# Antibody variants against an acidic face of a Burkholderiales peroxiredoxin

## The covered surface

The binder covers a largely acidic patch on a peroxiredoxin from Burkholderiales, formed by β-strands, nearby loops and part of a helix. It is an antibody Fv, and residues are numbered sequentially along each chain. All structures and binding effects here are computed rather than measured, and they may be mistaken.

Target sequence: MVTATRLGKPYCVEIGNGRSVVRSDTHKDGQGGDAGMRPHELLESALAACVCMSIDLAARRAGVTLPACTADVAVDRLDHETGFDIALRFAAPLSHAQQTLVRDAVQASPVARTLGKPIRVRPATIVSG

Starting design: VH: QVQLQESGPGLVKPSETLSLTCTVSGFPVSDADLHWVRQAPGKGLEWLGVITKDGITLYNTPFTSRLTISVDTSKNQFSLKLSSVTAADTAVYYCARQRSSFFSHWGQGTLVTVSS VL: EIVLTQSPDFQSVTPKEKVTITCRASQSVYKKVHWYQQKPDQSPKLLIKHVLFLLSGIPSRFSGSGSGTDFTLTINSLEAEDAATYYCQQVYSSLLTFGQGTKLEIK

Predicted structure:
């Protein structure tokens, strides 16, 4: 559950969950700024973060040590679907066993599984006050 | 199937206006950001400008005073007009469709020669 | 304006050689660089998006790397059909720019 609140000027918003706060912003129609990530970058960030965390969790559960990992995620909006490209880079080469563990962890990532299902954006409820 | 095709005069006189049309099929012209790119003979690619799906235009800096990009939704076309042309405007002109941040589909290109 | 400078401008290459093309930006463009291939008398075709991701159908001998200001396109074991001009493009700025191009010819 997150809450986004406009910060007066287009288009910056502050987004919080009661403990942490991030900003999102964009440029459009000659207005806006760079005070935070764009909305689609936040979507890419959710997957990138979840993949890194899932790999770390899988390695700890298996008692396996992995080199440092970096994840690059890019959204790809096609005409009939949206894809997400994921590139993983490690500070050192992986063994076959390590590669298998990593691929399985990515596939099991909760955000990846969420994005792999049909997604329905339900109509918004408008409330006063 | 997405396709883009440029059309227009191949020869334009100096000081006149270069006018090109890109005919789009496979998607509504209002559903994508649409670009013009040119390439002078033996030279590299030069981005000219874009018209967004929301109808907003942005032109490359050297062209801001001479370039107009417009859309005709009824014909599923978008157009380029470049005024006050000189020999330096001789080029192959491409229309292109943006997907995400890259040009996923290009027209075949049309050569426009500016000559007296 | 963000200027992209490619190197080399031209290279005559032998089949099966490894070829590296560089693209240097005048300021950081993060990872917002794409690579296009243009064969003679053809429109450009997208090869690599966002530095790293090959488009579907592009041979695995093509790869990209880099971040910030320095980017490379690598062709591992060049084939005759790879003779073309290659362009990098930055999309970090809303004012898009291309590199000047690198032409590869088969020797």
């Amino acid at each position: 559950m997150v809450t986004a609140t406009r910060l007066g000027k287009p288009y910056c918003v502050e987004i919080g969950n009661g403990r942490s706060v991030v900003r999102s912003d964009t440029h459009k129609d000659g207005q806006g700024g760079d005070a935070g990530m764009r909305p689609h970058e936040l979507l890419e960030s959710a997957l990138a973060a979840c993949v890194c965390m899932s790999i770390d969790l899988a390695a700890r559960r298996a008692g396996v040590t992995l080199p440092a990992c970096t994840a690059d995620v890019a959204v790809d909006r096609l005409d009939h679907e949206t894809g997400f490209d994921i590139a993983l880079r490690f500070a050192a080469p992986l063994s076959h066993a390590q590669q298998t563990l990593v691929r399985d962890a990515v596939q099991a990532s909760p955000v990846a599984r969420t994005l792999g299902k049909p997604i329905r954006v339900r109509p918004a409820t408008i409330v006063s006050g | 199937q997405v396709q883009l095709q440029e059309s227009g005069p191949g020869l334009v006189k100096p000081s006149e206006t270069l006018s090109l049309t890109c005919t789009v099929s496979g998607f509504p012209v209002s559903d994508a950001d649409l670009h013009w790119v040119r390439q002078a003979p033996g030279k590299g690619l030069e981005w000219l400008g874009v018209i967004t799906k929301d109808g907003i235009t942005l032109y490359n800096t050297p062209f801001t005073s001479r370039l107009t990009i417009s859309v005709d939704t009824s014909k599923n076309q978008f157009s380029l007009k470049l005024s006050s042309v000189t020999a330096a405007d001789t080029a192959v002109y491409y229309c292109a469709r943006q997907r995400s941040s890259f040009f996923s589909h290009w027209g075949q290109g049309t050569l426009v020669t500016v000559s007296s | 304006e963000i200027v992209l400078t490619q190197s080399p401008d031209f290279q005559s290459v032998t089949p099966k050689e490894k070829v590296t093309i560089t693209c240097r930006a005048s300021q950081s463009v993060y990872k917002k660089v794409h690579w296009y291939q243009q064969k003679p008398d053809q429109s450009p075709k997208l090869l690599i998006k966002h530095v790293l991701f090959l488009l579907s159908g592009i041979p695995s001998r093509f790869s990209g790397s880099g971040s910030g200001t320095d980017f490379t396109l690598t062709i591992n074991s060049l084939e005759a059909e790879d003779a073309a001009t290659y362009y990098c493009q930055q999309v970090y700025s809303s004012l898009l720019t291309f590199g000047q191009g690198t032409k590869l010819e088969i020797k």

In the starting model, heavy Arg97 and Arg99 form salt bridges with target Asp79 and Asp76, respectively, and heavy Asp54 pairs with target Lys28. Light Lys31 pairs with target Asp72, light Lys32 with target Glu41, and light Lys49 with target Asp76 and Asp85. Light His50, Leu52 and Phe53 lie against the strands. Each mutant is made from, and compared with, the working design, meaning the best design up to that point.

## CDR-H3 and the light chain over the strands

The first mutant is heavy S100G + light K31G + light F53L. Heavy Ser100, in CDR-H3, grazes target Val75. Light Lys31, in CDR-L1, rests against its partner, target Asp72, and light Phe53, in CDR-L2, covers target Asp85, Ile86 and Ala87. The prediction reads as a probable large loss in affinity, so the starting design is kept. The mutant cannot be placed reliably on the target. Losing a charge, losing a ring and loosening the loops with glycine could each contribute, but this mutant does not separate them.

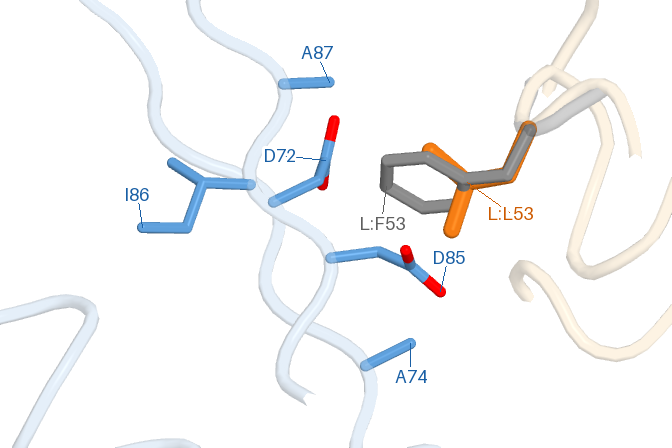
Light F53L, laid onto the earlier design's pose, with the old side chain in gray, the new one in orange and target Asp72, Ala74, Asp85, Ile86 and Ala87 in blue. Throughout, dashed lines are the polar contacts of just the one model drawn; the discussion ignores those that don't recur across predictions.

Heavy F102Y adds a hydroxyl to a CDR-H3 ring that only brushes target Asp76. In this model, the edit appears to leave the binder better at binding the target, and it enters the working design. Heavy Tyr102 lies against target Asp76 and hydrogen-bonds to it, while heavy Arg99 shifts its salt bridge from target Asp76 to Asp79. The gain likely comes from giving the carboxylate a donor that phenylalanine lacks, though the arginine's shift may also matter.

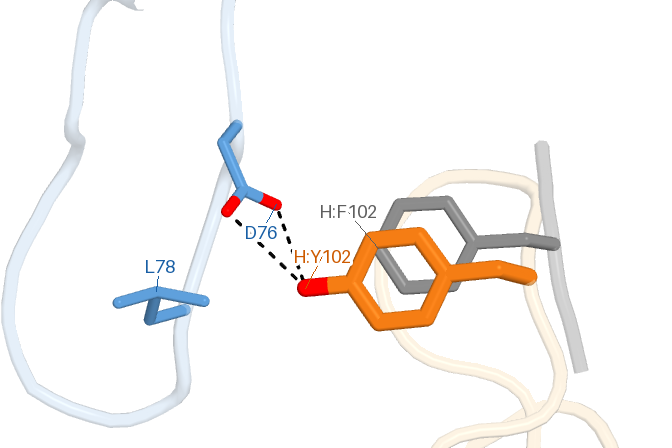
Heavy F102Y, shown with target Asp76 and Leu78.

The next mutant is heavy R97L + heavy S100H + light F53M. In CDR-H3, Arg97 pairs with target Asp79, and Ser100 skims target Val75, Asp76 and Arg77. Light Phe53 now covers target Ala74 as well as Asp85, Ile86 and Ala87. The expected effect on affinity is strongly detrimental, and the edits are dropped. No dependable bound arrangement emerges. Loss of the arginine's charge, crowding by histidine and removal of the ring are all possible causes.

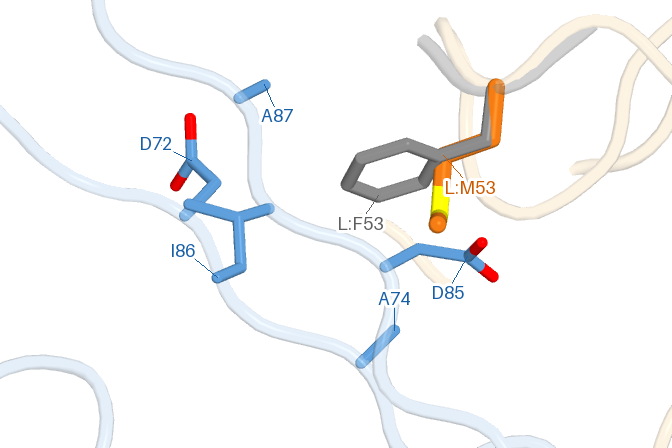
Light F53M, laid onto the earlier design's pose, with target Asp72, Ala74, Asp85, Ile86 and Ala87.

Light F53L, on its own, replaces the ring over target Ala74, Asp85, Ile86 and Ala87 with a branched aliphatic group. On this prediction, it would make binding much weaker, and the working design keeps phenylalanine. The model finds no convincing placement, so the new contacts are unknown. Hydrophobicity alone seems insufficient here, perhaps because leucine cannot match the broad, flat face of the ring. This edit could account for the first mutant's loss, although the accompanying edits need not have been harmless.

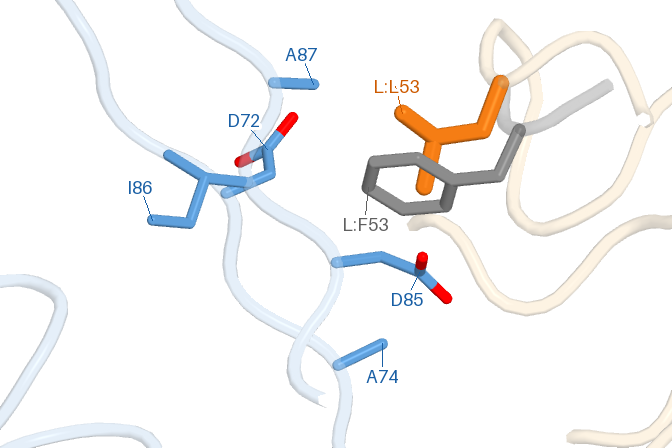
Light F53L beside target Asp72, Ala74, Asp85, Ile86 and Ala87.

Light F53N puts a small polar amide in place of the same ring on the same strand patch. For this variant, the predicted affinity declines sharply, and the edit is set aside. The binder's position is again uncertain. Asparagine gives up both the area and the nonpolar character of phenylalanine, which probably leaves the patch poorly covered.

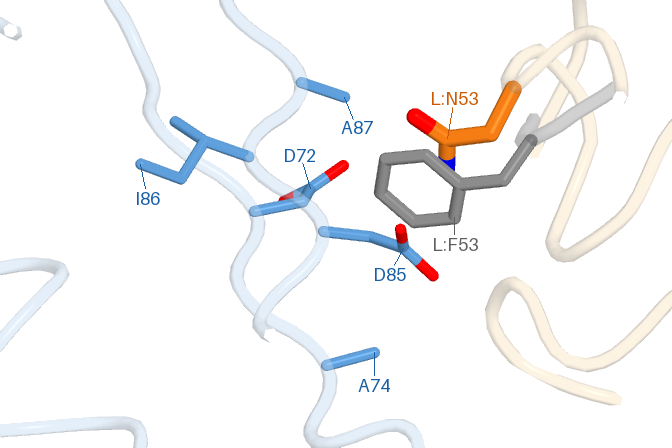
Light F53N beside target Asp72, Ala74, Asp85, Ile86 and Ala87.

## The heavy-chain loops and CDR-L2

Heavy D31E lengthens an acidic CDR-H1 side chain that has no consistent contact with the target. The prediction suggests no real difference in affinity, and the working design is unchanged. Heavy Glu31 also finds no lasting partner, so the edit presumably leaves the target facing much the same surface and charge.

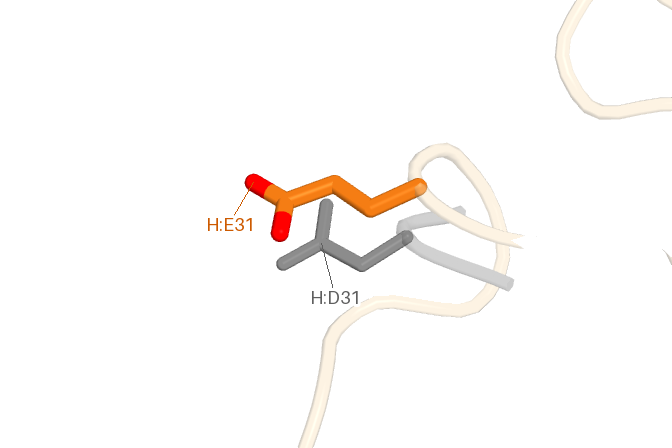
Heavy D31E, with no target residue near enough to be drawn.

Heavy R97N + heavy R99K + light F53M alters the CDR-H3 arginines that pair with target Asp79, of which Arg99 also leans on target Leu78. It also replaces the light-chain ring on the strands. In this model, the combination appears to leave the binder far worse at binding, and it is not carried forward. No trustworthy complex results. Weaker charge pairing at target Asp79 and loss of the ring are both plausible reasons, but their shares cannot be assigned.

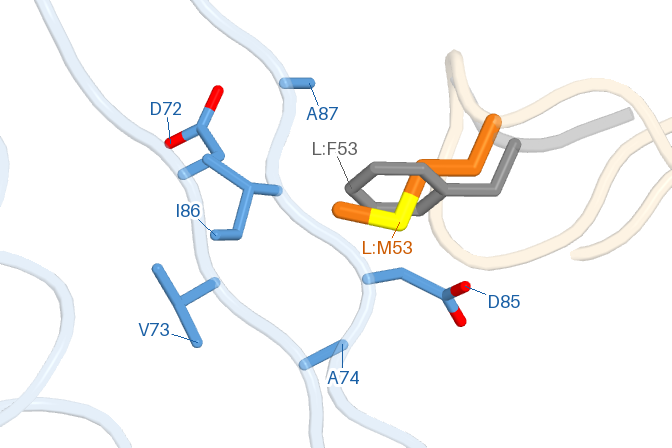
Light F53M with target Asp72, Val73, Ala74, Asp85, Ile86 and Ala87.

## The light chain around target Asp72 and Ala74

Light K31M swaps a lysine for an uncharged side chain of similar length. The lysine lies against target Asp72 and forms a salt bridge with it, but also sits near the like charge of target Arg89. The computed effect on affinity is detrimental, so lysine stays. Light Met31 makes only glancing contact with target Asp72. The salt bridge and packing seem to be worth more than any relief from repulsion.

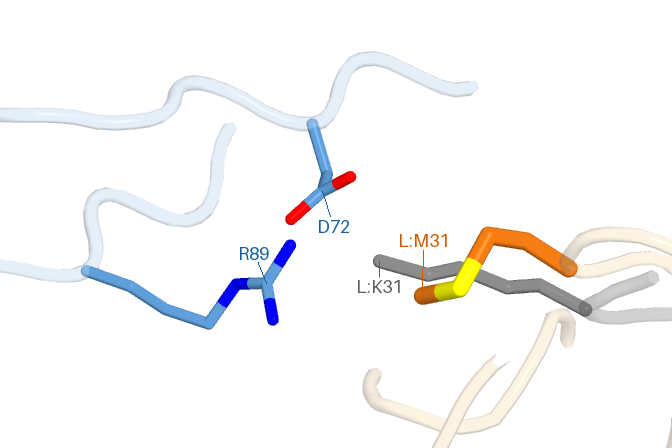
Light K31M, shown with target Asp72 and Arg89.

Light H50M changes the CDR-L2 residue that rests on target Ala74. On this prediction, binding would be about the same, and the working design retains histidine. Light Met50 only just reaches target Ala74, which suggests that close packing at this position contributes little.

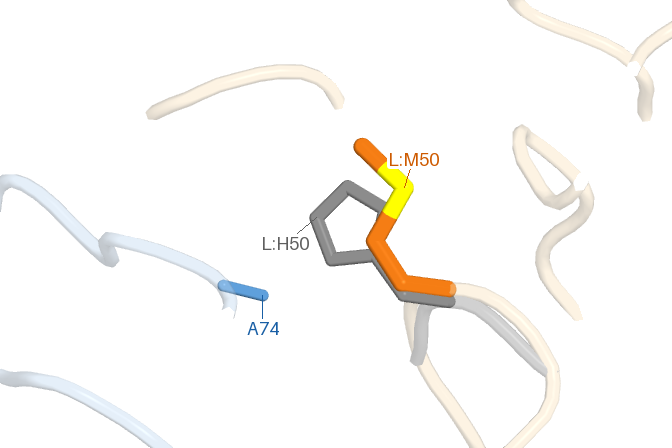
Light H50M next to target Ala74.

Light F53Y keeps the ring that covers target Ala74, Asp85, Ile86 and Ala87 and adds a hydroxyl at its tip. For this variant, the modelled affinity falls steeply, and the edit is not kept. Without a reliable pose, contacts cannot explain the loss. The hydroxyl may lack room, or may be buried without a partner. Together with leucine and asparagine, tyrosine points to a site that selects for both the shape and the nonpolar character of phenylalanine.

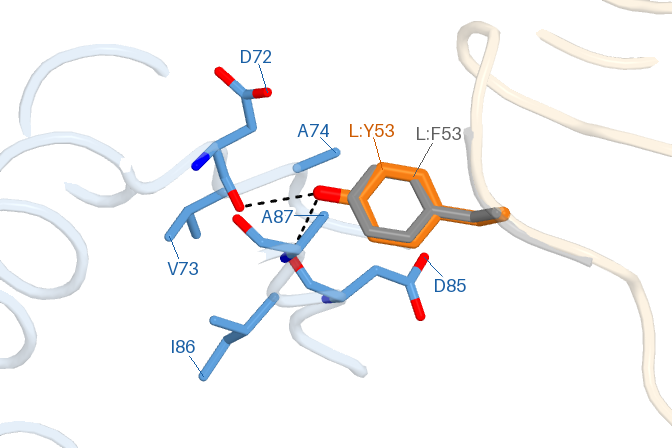
Light F53Y with target Asp72, Val73, Ala74, Asp85, Ile86 and Ala87.

## CDR-H2 and the light framework

Heavy I56Y enlarges a CDR-H2 residue that lightly touches Asp29, in a target loop. The likely reading of the prediction is no real change in affinity, so isoleucine remains. Heavy Tyr56 settles against target Asp29, and heavy Ser100 gains a hydrogen bond to the backbone of target Arg77. These added contacts bring no evident benefit, and they do not explain the flat result.

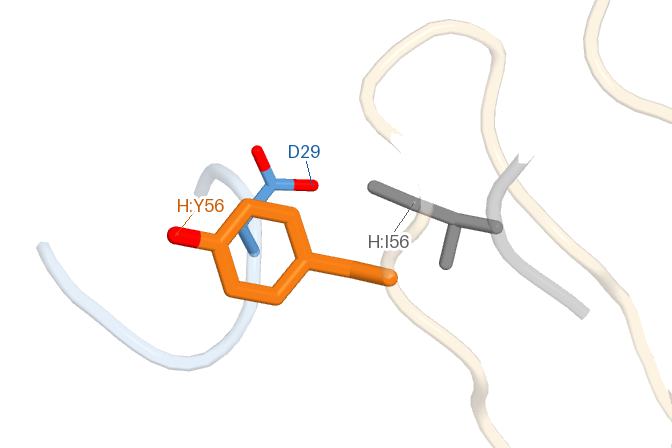
Heavy I56Y next to target Asp29.

Light K49N shortens and neutralizes the framework lysine that bridges target Asp76 and Asp85. In this model, the edit appears to leave the binder worse at binding, and the lysine is retained. Light Asn49 loses the salt bridges and merely brushes target Asp85. These aspartates probably call for both the reach and the positive charge of lysine.

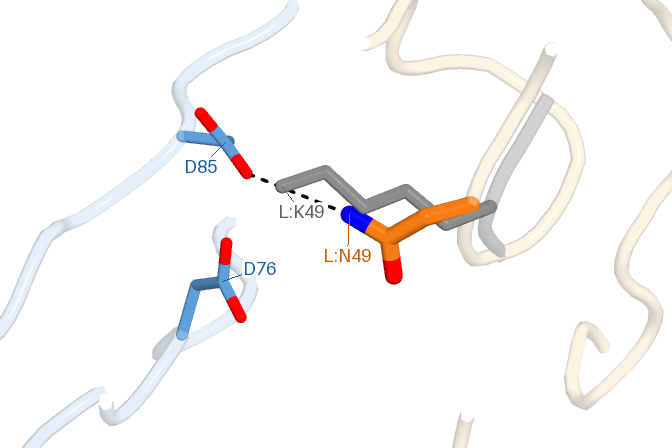
Light K49N, shown with target Asp76 and Asp85.

## CDR-H1 and the margins of the interface

Heavy L34W places a bulky aromatic group at a CDR-H1 position where leucine makes no sustained target contact. The predicted effect on affinity is beneficial, and the edit joins heavy F102Y in the working design. Heavy Trp34 does not engage the target either. However, heavy Phe27 now rests on target Asp79, and heavy Ser100 hydrogen-bonds to the backbone of target Arg77. Tryptophan may act indirectly, by adjusting how the heavy-chain loops sit. The same hydrogen bond appears with heavy I56Y without a gain, so it is unlikely to be the whole explanation.

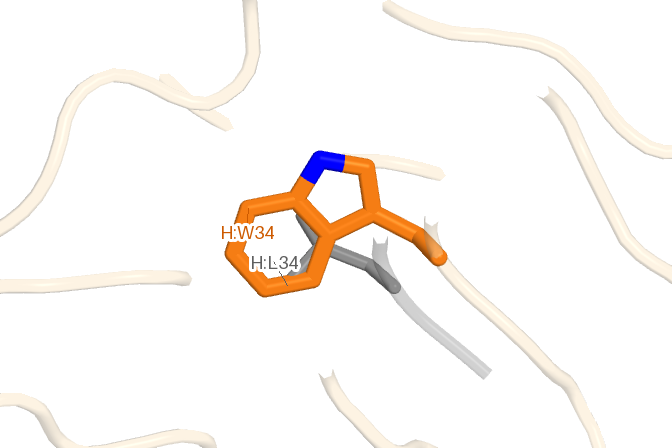
Heavy L34W, with no target residue close enough to be shown.

Heavy D31E is now made in the tryptophan-containing working design, where heavy Asp31 still has no regular target partner. For this variant, the computed affinity holds steady, and aspartate is kept. Glutamate again forms no persistent contact, consistent with a position that tolerates either acid.

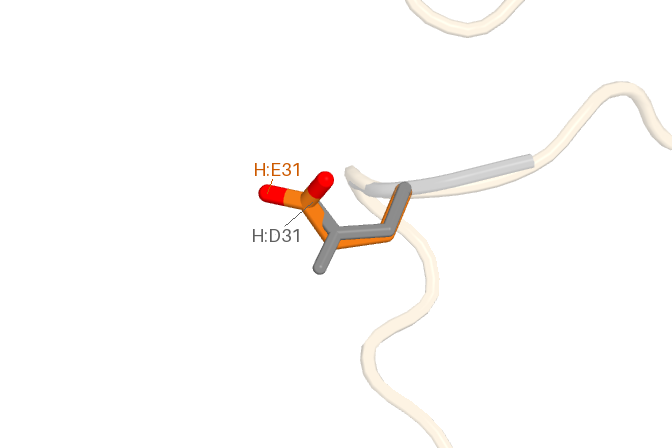
Heavy D31E, with no target residue within drawing range.

Heavy D54G + light Y30F + light L54P edits CDR-H2, CDR-L1 and CDR-L2, respectively. Heavy Asp54 by now only grazes target Lys28, and neither light Tyr30 nor light Leu54 keeps a contact with the target. On this prediction, the combination would make binding stronger, and it becomes the working design. None of the new residues holds a target contact, so direct interactions do not explain the gain. Glycine and proline may favor suitable loop conformations, but no single edit can be credited.

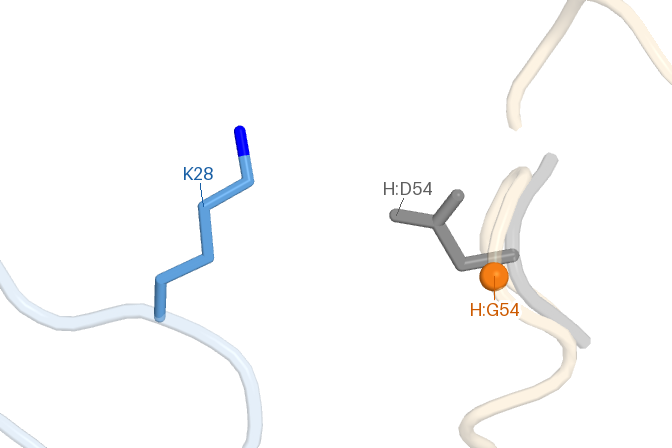
Heavy D54G, shown with target Lys28.

## The whole interface

The best design overall carries heavy L34W + heavy D54G + heavy F102Y + light Y30F + light L54P. It is predicted to bind far better than the starting design, and its interface is modelled with confidence.

Final design: VH: QVQLQESGPGLVKPSETLSLTCTVSGFPVSDADWHWVRQAPGKGLEWLGVITKGGITLYNTPFTSRLTISVDTSKNQFSLKLSSVTAADTAVYYCARQRSSYFSHWGQGTLVTVSS VL: EIVLTQSPDFQSVTPKEKVTITCRASQSVFKKVHWYQQKPDQSPKLLIKHVLFPLSGIPSRFSGSGSGTDFTLTINSLEAEDAATYYCQQVYSSLLTFGQGTKLEIK

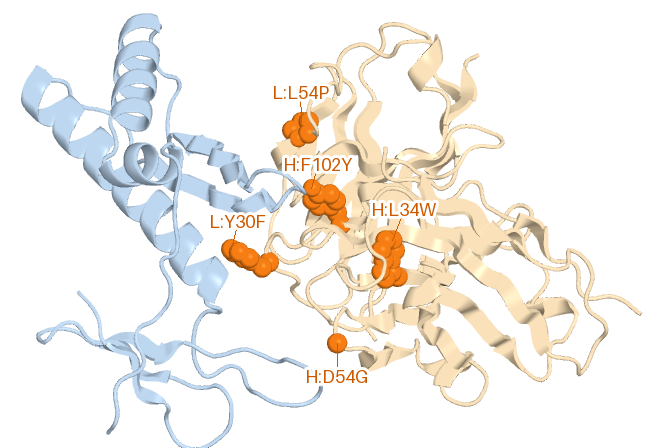
The whole final complex, with the target in pale blue, the binder in pale orange and the side chains that differ from the start as orange spheres.

The predictions favor a binder that meets this acidic surface with long, positively charged side chains. Single edits support light Lys31 at target Asp72 and light Lys49 at target Asp76 and Asp85. Heavy Arg97 at target Asp79 and light Lys32 at target Glu41 fit the same pattern, although neither is tested alone. At heavy position 102, the predictions favor tyrosine, which can both lie against target Asp76 and donate a hydrogen bond to it. Nearby in the final model, heavy Ser100 hydrogen-bonds to target Asp76 and the Arg77 backbone, and heavy Arg99 rests on target Leu78.

Light position 53 appears the most demanding of those tested. It favors phenylalanine, which in the final model spans target Asp72, Ala74, Asp85, Ile86 and Ala87. Away from direct contact, the predictions favor heavy Trp34 and, as a set, heavy Gly54 with light Phe30 and Pro54. Heavy positions 31 and 56 and light position 50 tolerate the edits tried. The changes to avoid, on these predictions, are neutralizing light Lys31 or Lys49 and replacing light Phe53 with an aliphatic, small polar or hydroxylated aromatic side chain.